# Mutating a minibinder against an ACT domain-containing protein

The binder covered a stretch of strands and loops on its target, an ACT domain-containing protein, where exposed phenylalanine and leucine side chains lay among charged residues.

Target sequence: MKCNIKQLTIFLENKAGELSVLTSVLSKNGISIKSILLADSTDFGLVRTIVDNPEKAKAVLEDEGFSVRFTDVFGVKIEDVVGSFDKAVSALSRAGINILYTYSFYEASTGIFIFSVDKDRFDDAIAALQAQNIEIVQAKHFYM

Starting binder, a helical design of 68 residues: SEMREILRQLLELLDLVEEGRIDEARRKAREAPVEALVRIIRELRRNDDDKEFRELERILEEVEREMQ

Every verdict on binding was a prediction drawn from a computed structure, with nothing measured. Each mutant was compared with the template, the best design so far, and its mutations were kept only where stated.

## Leu11 to Tyr

This mutant came out behind in the prediction. In the binder's first helix, Leu11 had rested against target Phe11, Ser67 and Val68. The tyrosine mutant could not be placed reliably, so crowding by the larger ring was only a possibility.

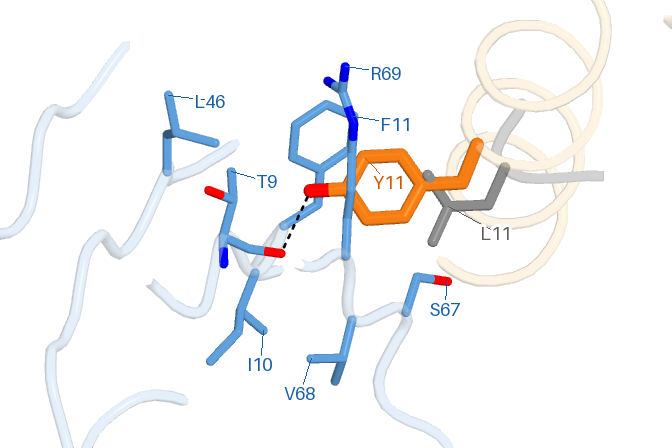
Leu11 to Tyr near target Phe11, Ser67 and Val68, with the old side chain gray, the new one orange and target residues blue. The close-ups each come from a single predicted structure, whose polar contacts are dashed; the text follows the consensus of the predictions, so the two can differ.

## Glu43 to Gln and Asn47 to Leu

The pair came out far ahead in the prediction and entered the template. In helix 3, Glu43 had held a negative charge near target Asp43. Neutral glutamine hydrogen-bonded to that aspartate while keeping the bond to target Ser41. Leu47 preserved a backbone hydrogen bond to target Arg48 and added packing against Ala39, Phe44 and Leu46. Less repulsion and more nonpolar burial may both have helped.

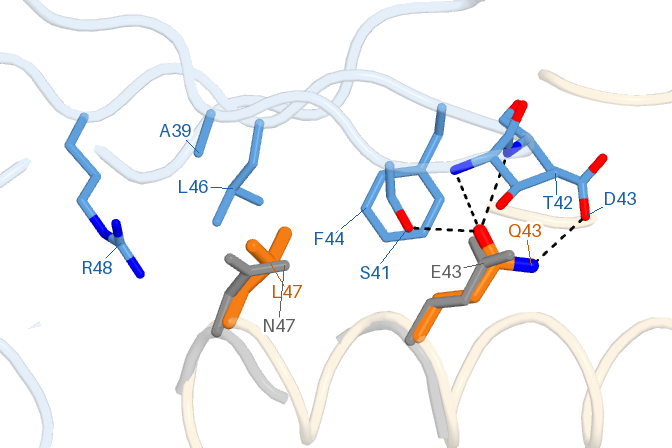
Glu43 to Gln and Asn47 to Leu beside target Ser41, Asp43, Phe44 and Leu46.

## Leu11 to Ser and Leu44 to Ile

The prediction put this mutant behind. Ser11 gave up leucine's packing, making only a backbone hydrogen bond to target Arg69. In helix 3, Ile44 still met target Phe11 but exchanged Leu46 for Phe44. Lost nonpolar contact was a plausible cause, though either mutation could have been responsible.

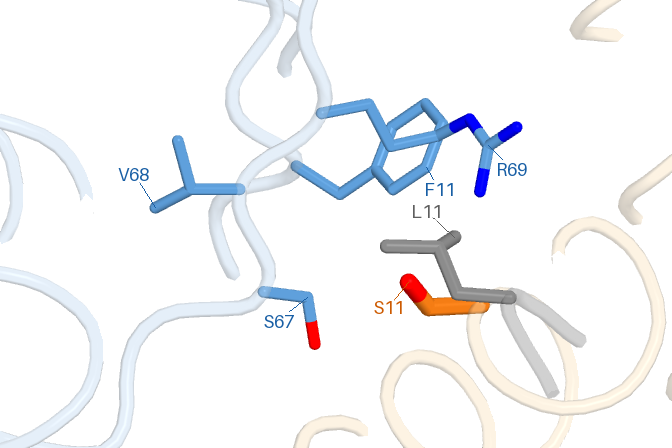
Leu11 to Ser beside target Phe11, Ser67, Val68 and Arg69.

## Asp48 to Glu

This mutant came out level with the template. The longer loop residue stayed against target Tyr101 and formed a salt bridge with Arg48. Exposed charge pairs compete with water, which may explain the lack of benefit.

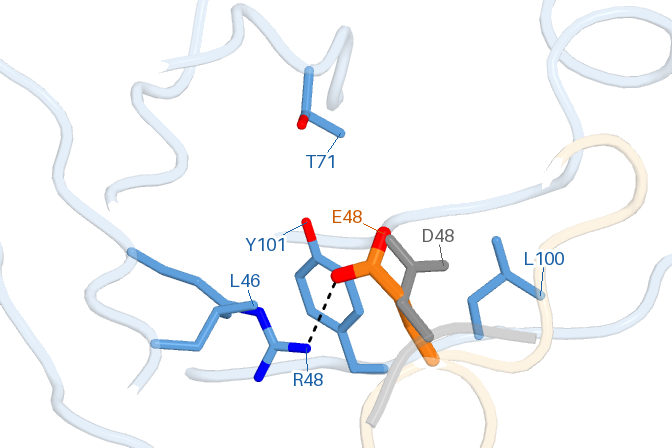
Asp48 to Glu near target Arg48 and Tyr101.

## Leu14 to Tyr

The prediction was essentially unchanged. Like leucine, tyrosine lay against target Arg69 from helix 1, and it added a hydrogen bond to target Lys119. Binder Met3 and Leu11 lost some packing, perhaps offsetting that bond.

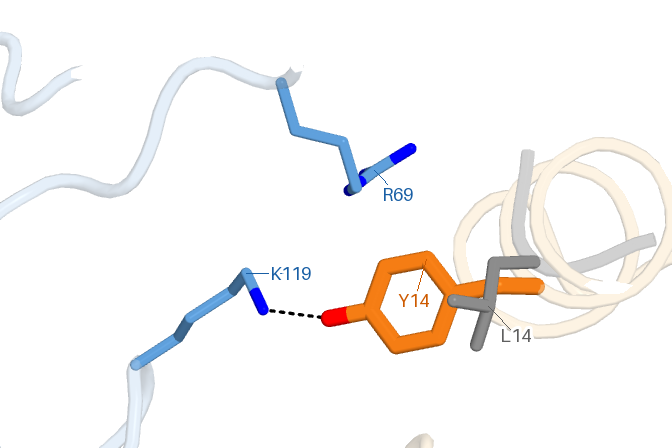
Leu14 to Tyr with target Arg69 and Lys119.

## Gln43 to Glu and Asp49 to Gly

Together these came out behind in the prediction. Glu43 lost the hydrogen bond to the side chain of target Asp43 and again set two negative charges together. Loop position 49 only grazed the target with either residue, making repulsion the likelier explanation.

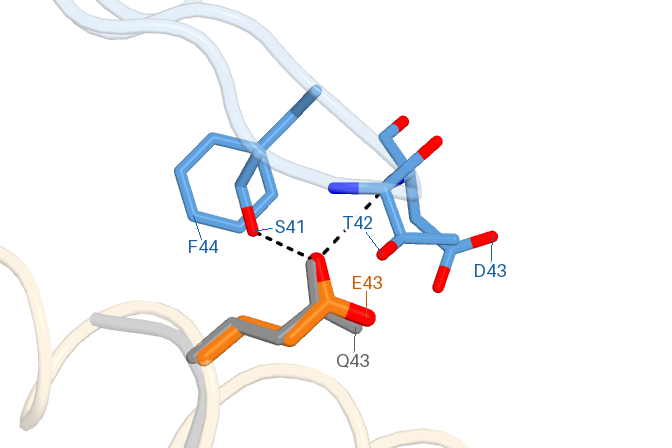
Gln43 to Glu against target Ser41, Thr42, Asp43 and Phe44.

## Ser1 to Tyr

The mutant fell behind in the prediction. The binder's terminal serine had hydrogen-bonded to target Glu13, which tyrosine merely brushed. The ring apparently offered nothing to replace that bond.

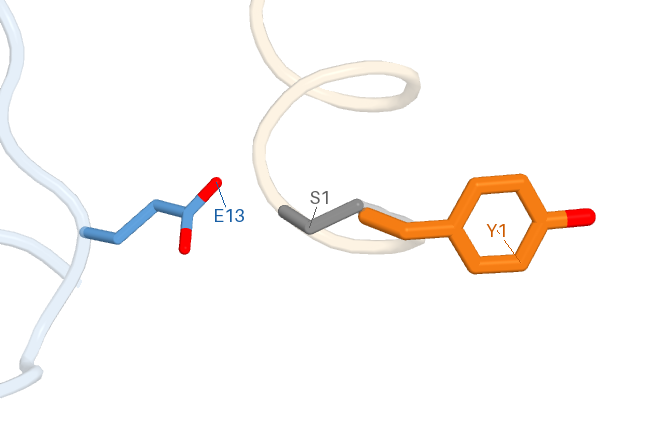
Ser1 to Tyr beside target Glu13.

## Leu11 to Val

Valine came out ahead in the prediction and was carried forward. It retained packing against target Phe11, Ser67 and Arg69, though not Val68, and binder Leu10 now reached Phe11 too. A smaller, still nonpolar side chain may have let the helix settle more snugly, consistent with the tyrosine and serine mutants.

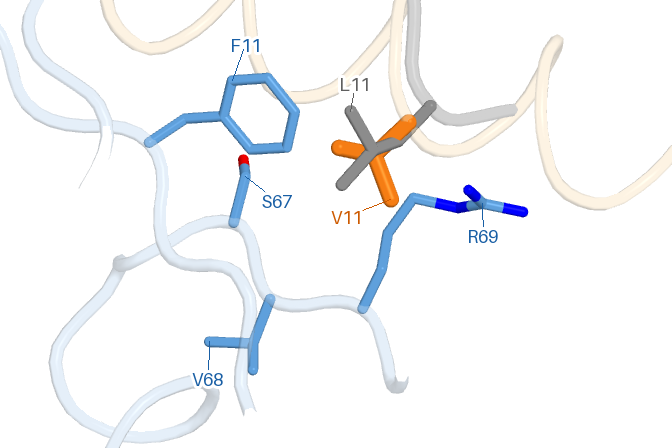
Leu11 to Val among target Phe11, Ser67, Val68 and Arg69.

## Ile40 to Met and Asp48 to Glu

This pair finished even with the template. In helix 3, Met40 kept contact with target Phe44 but lost Asp43, while Glu48 again paired with target Arg48. Binder Leu10 and Leu47 shed some packing, so gains and losses may have cancelled.

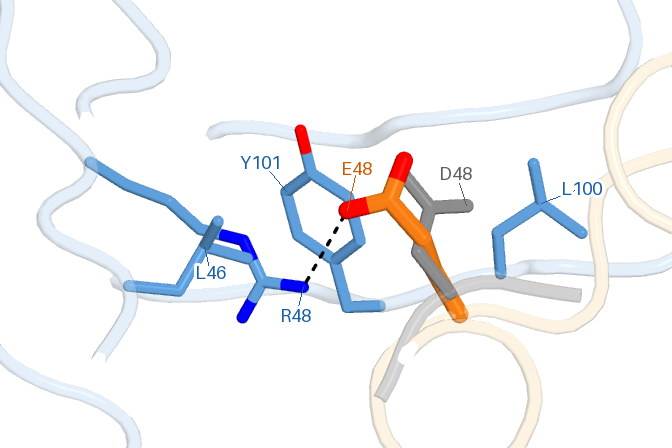
Asp48 to Glu with target Leu46, Arg48, Leu100 and Tyr101.

## Asp49 to Gly

The prediction hardly moved. Both residues only skimmed the target near Leu100. This suggested that Gln43 to Glu had caused the earlier setback when the two mutations were combined.

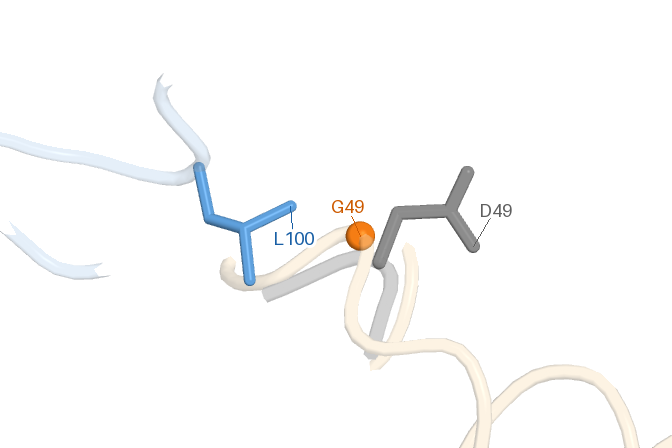
Asp49 to Gly near target Leu100.

## Leu44 to Phe

This mutant came out far behind in the prediction. The ring touched the same target residues as leucine, namely Phe11, Phe44 and Leu46, but binder Leu10 lost its contact with Phe11. The extra bulk may have disturbed how the two helices shared this patch.

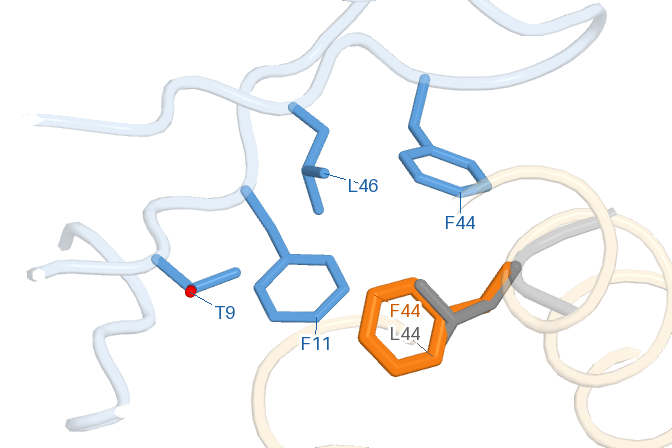
Binder Leu44 to Phe against target Phe11, Phe44 and Leu46.

## Glu5 to Arg and Leu44 to Phe

The prediction placed this pair far behind. Position 5 in helix 1 made no lasting target contact with either charge. The new phenylalanine lost target Leu46, and binder Leu10 again left target Phe11. Given its effect alone, Leu44 to Phe probably accounted for the result.

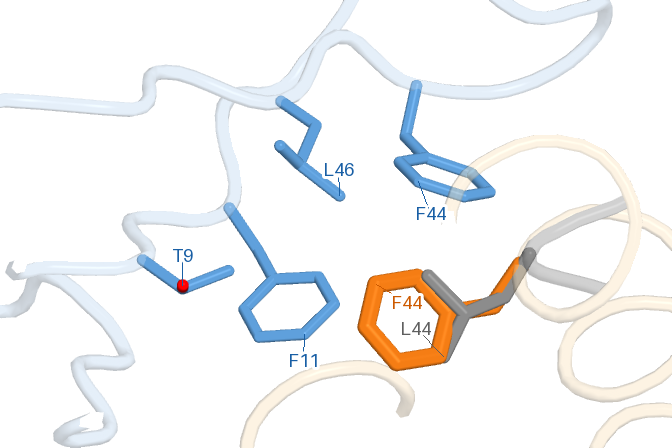
Binder Leu44 to Phe amid target Thr9, Phe11, Phe44 and Leu46.

## Leu7 to Arg and Glu18 to Val

These helix 1 mutations came out far behind in the prediction. Arg7 gained a salt bridge to target Glu13 but lost Phe44 and brought a charge near Phe11. Val18 gave up salt bridges to target Arg69 and Lys119. Either loss could have mattered.

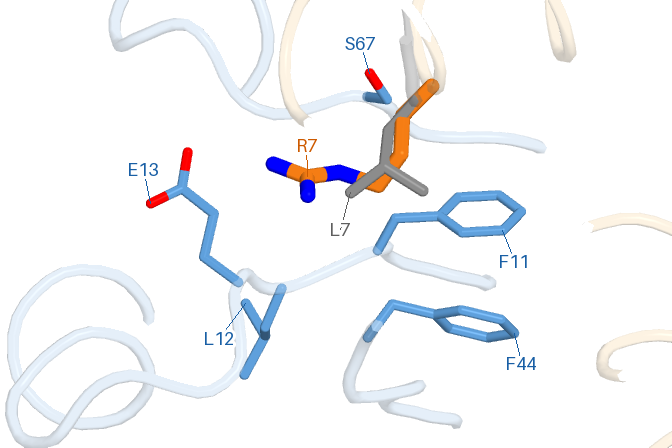
Leu7 to Arg near target Phe11, Glu13 and Phe44.

## Lys51 to Asn

The result was a predicted tie. In helix 4, lysine's salt bridge to target Asp120 gave way to hydrogen bonds and packing with Asp118, apparently an even trade.

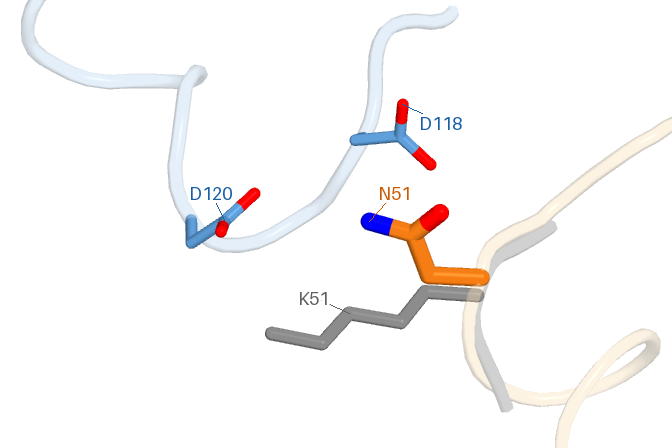
Lys51 to Asn beside target Asp118 and Asp120.

## Asp50 to Tyr

Tyrosine came out level in the prediction. It removed a negative loop charge near target Asp118, lay against Thr71, Leu100 and Tyr101, and hydrogen-bonded to Tyr101 and Ser116. Binder Asp48 meanwhile traded target Tyr101 for Arg48. The contacts did not explain why nothing was gained.

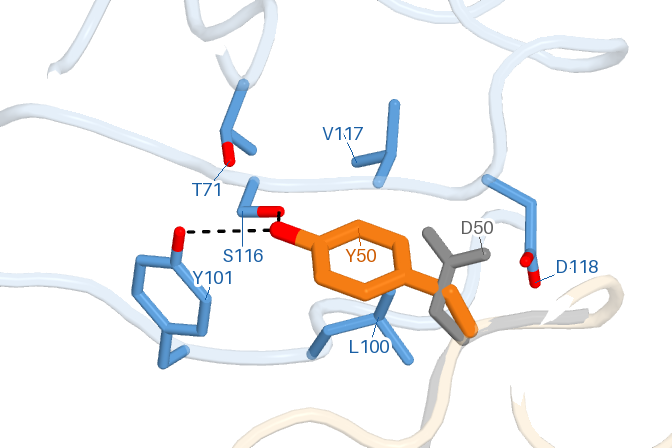
Asp50 to Tyr among target Thr71, Leu100, Tyr101 and Ser116.

## Arg39 to Lys and Gln43 to Arg

This mutant landed far behind in the prediction. In helix 3, Lys39 maintained the salt bridge to target Asp43. Arg43, despite its complementary charge, scarcely reached that target loop and lost glutamine's hydrogen bonds, the more probable cause. Binder Ile40 and Leu44 also lost some packing.

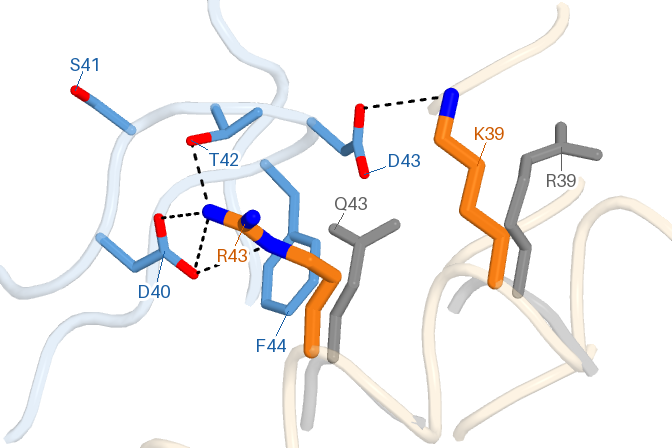
Arg39 to Lys and Gln43 to Arg by target Ser41, Thr42, Asp43 and Phe44.

## Leu14 to Tyr on the Val11 template

The mutant was on a par with the template. Tyrosine again kept target Arg69 and bonded to Lys119, while packing slipped at binder Leu10 and Val11, possibly cancelling any benefit.

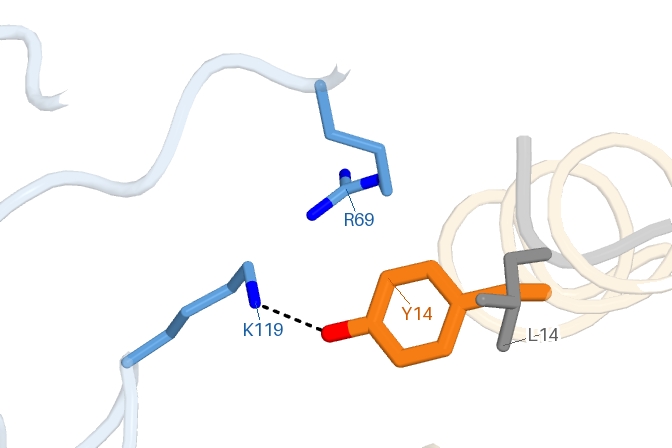
Leu14 to Tyr beside target Arg69 and Lys119.

## Leu14 to Gln and Ile40 to His

In the prediction, this pair came out far behind. Gln14 still lay against target Arg69, and His40 kept target Phe44 but lost Asp43. Both mutations put polar groups where nonpolar ones had packed, a plausible cost that could not be assigned to either alone.

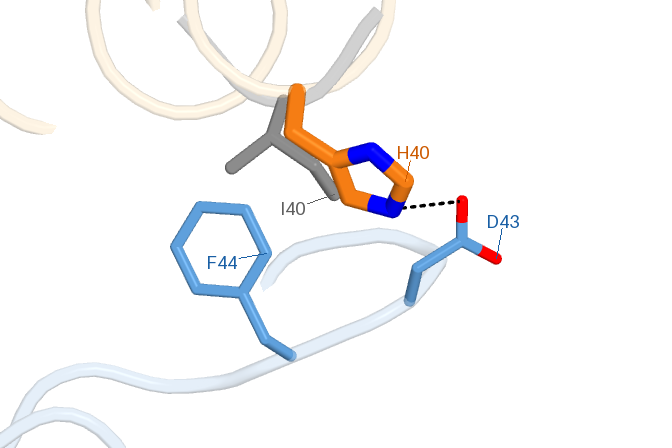
Ile40 to His next to target Asp43 and Phe44.

## Asp50 to Ser

Serine came out ahead in the prediction and was kept. It removed the like charge near target Asp118 and settled against Leu100, although binder Glu18 lost target Lys119 and binder Leu47 lost target Phe44. Tyrosine had also removed the charge, so serine's small size may have mattered too.

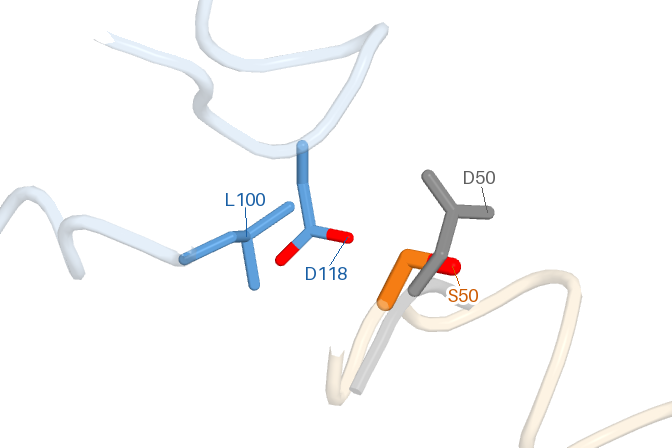
Asp50 to Ser near target Leu100 and Asp118.

## The final design

The best design combined Leu11 to Val, Glu43 to Gln, Asn47 to Leu and Asp50 to Ser. It came out far ahead of the start in the prediction, with a confidently modelled interface.

Final sequence: SEMREILRQLVELLDLVEEGRIDEARRKAREAPVEALVRIIRQLRRLDDSKEFRELERILEEVEREMQ

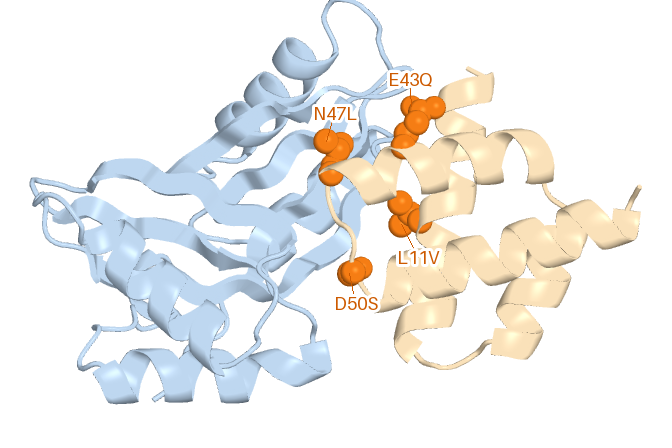
The final complex, with the target pale blue, the binder pale orange and the mutated side chains as orange spheres.

## What this target wanted from a binder

The predictions favored aliphatic side chains over target Phe11, Phe44 and Leu46, supplied by binder Leu7, Leu10, Val11, Ile40, Leu44 and Leu47. Beside that patch, they favored neutral Gln43, hydrogen-bonded to the target loop from Ser41 to Asp43. At the edges, serine suited binder position 1, near target Glu13, and position 50, near target Leu100 and Asp118. New polar contacts from binder positions 14, 48 and 51 made little predicted difference.

The predictions argued against aromatic rings at binder positions 1, 11 and especially 44. Less certainly, because the evidence came from paired mutations, they disfavored either charge at position 43 and polar replacements for the nonpolar residues facing the target.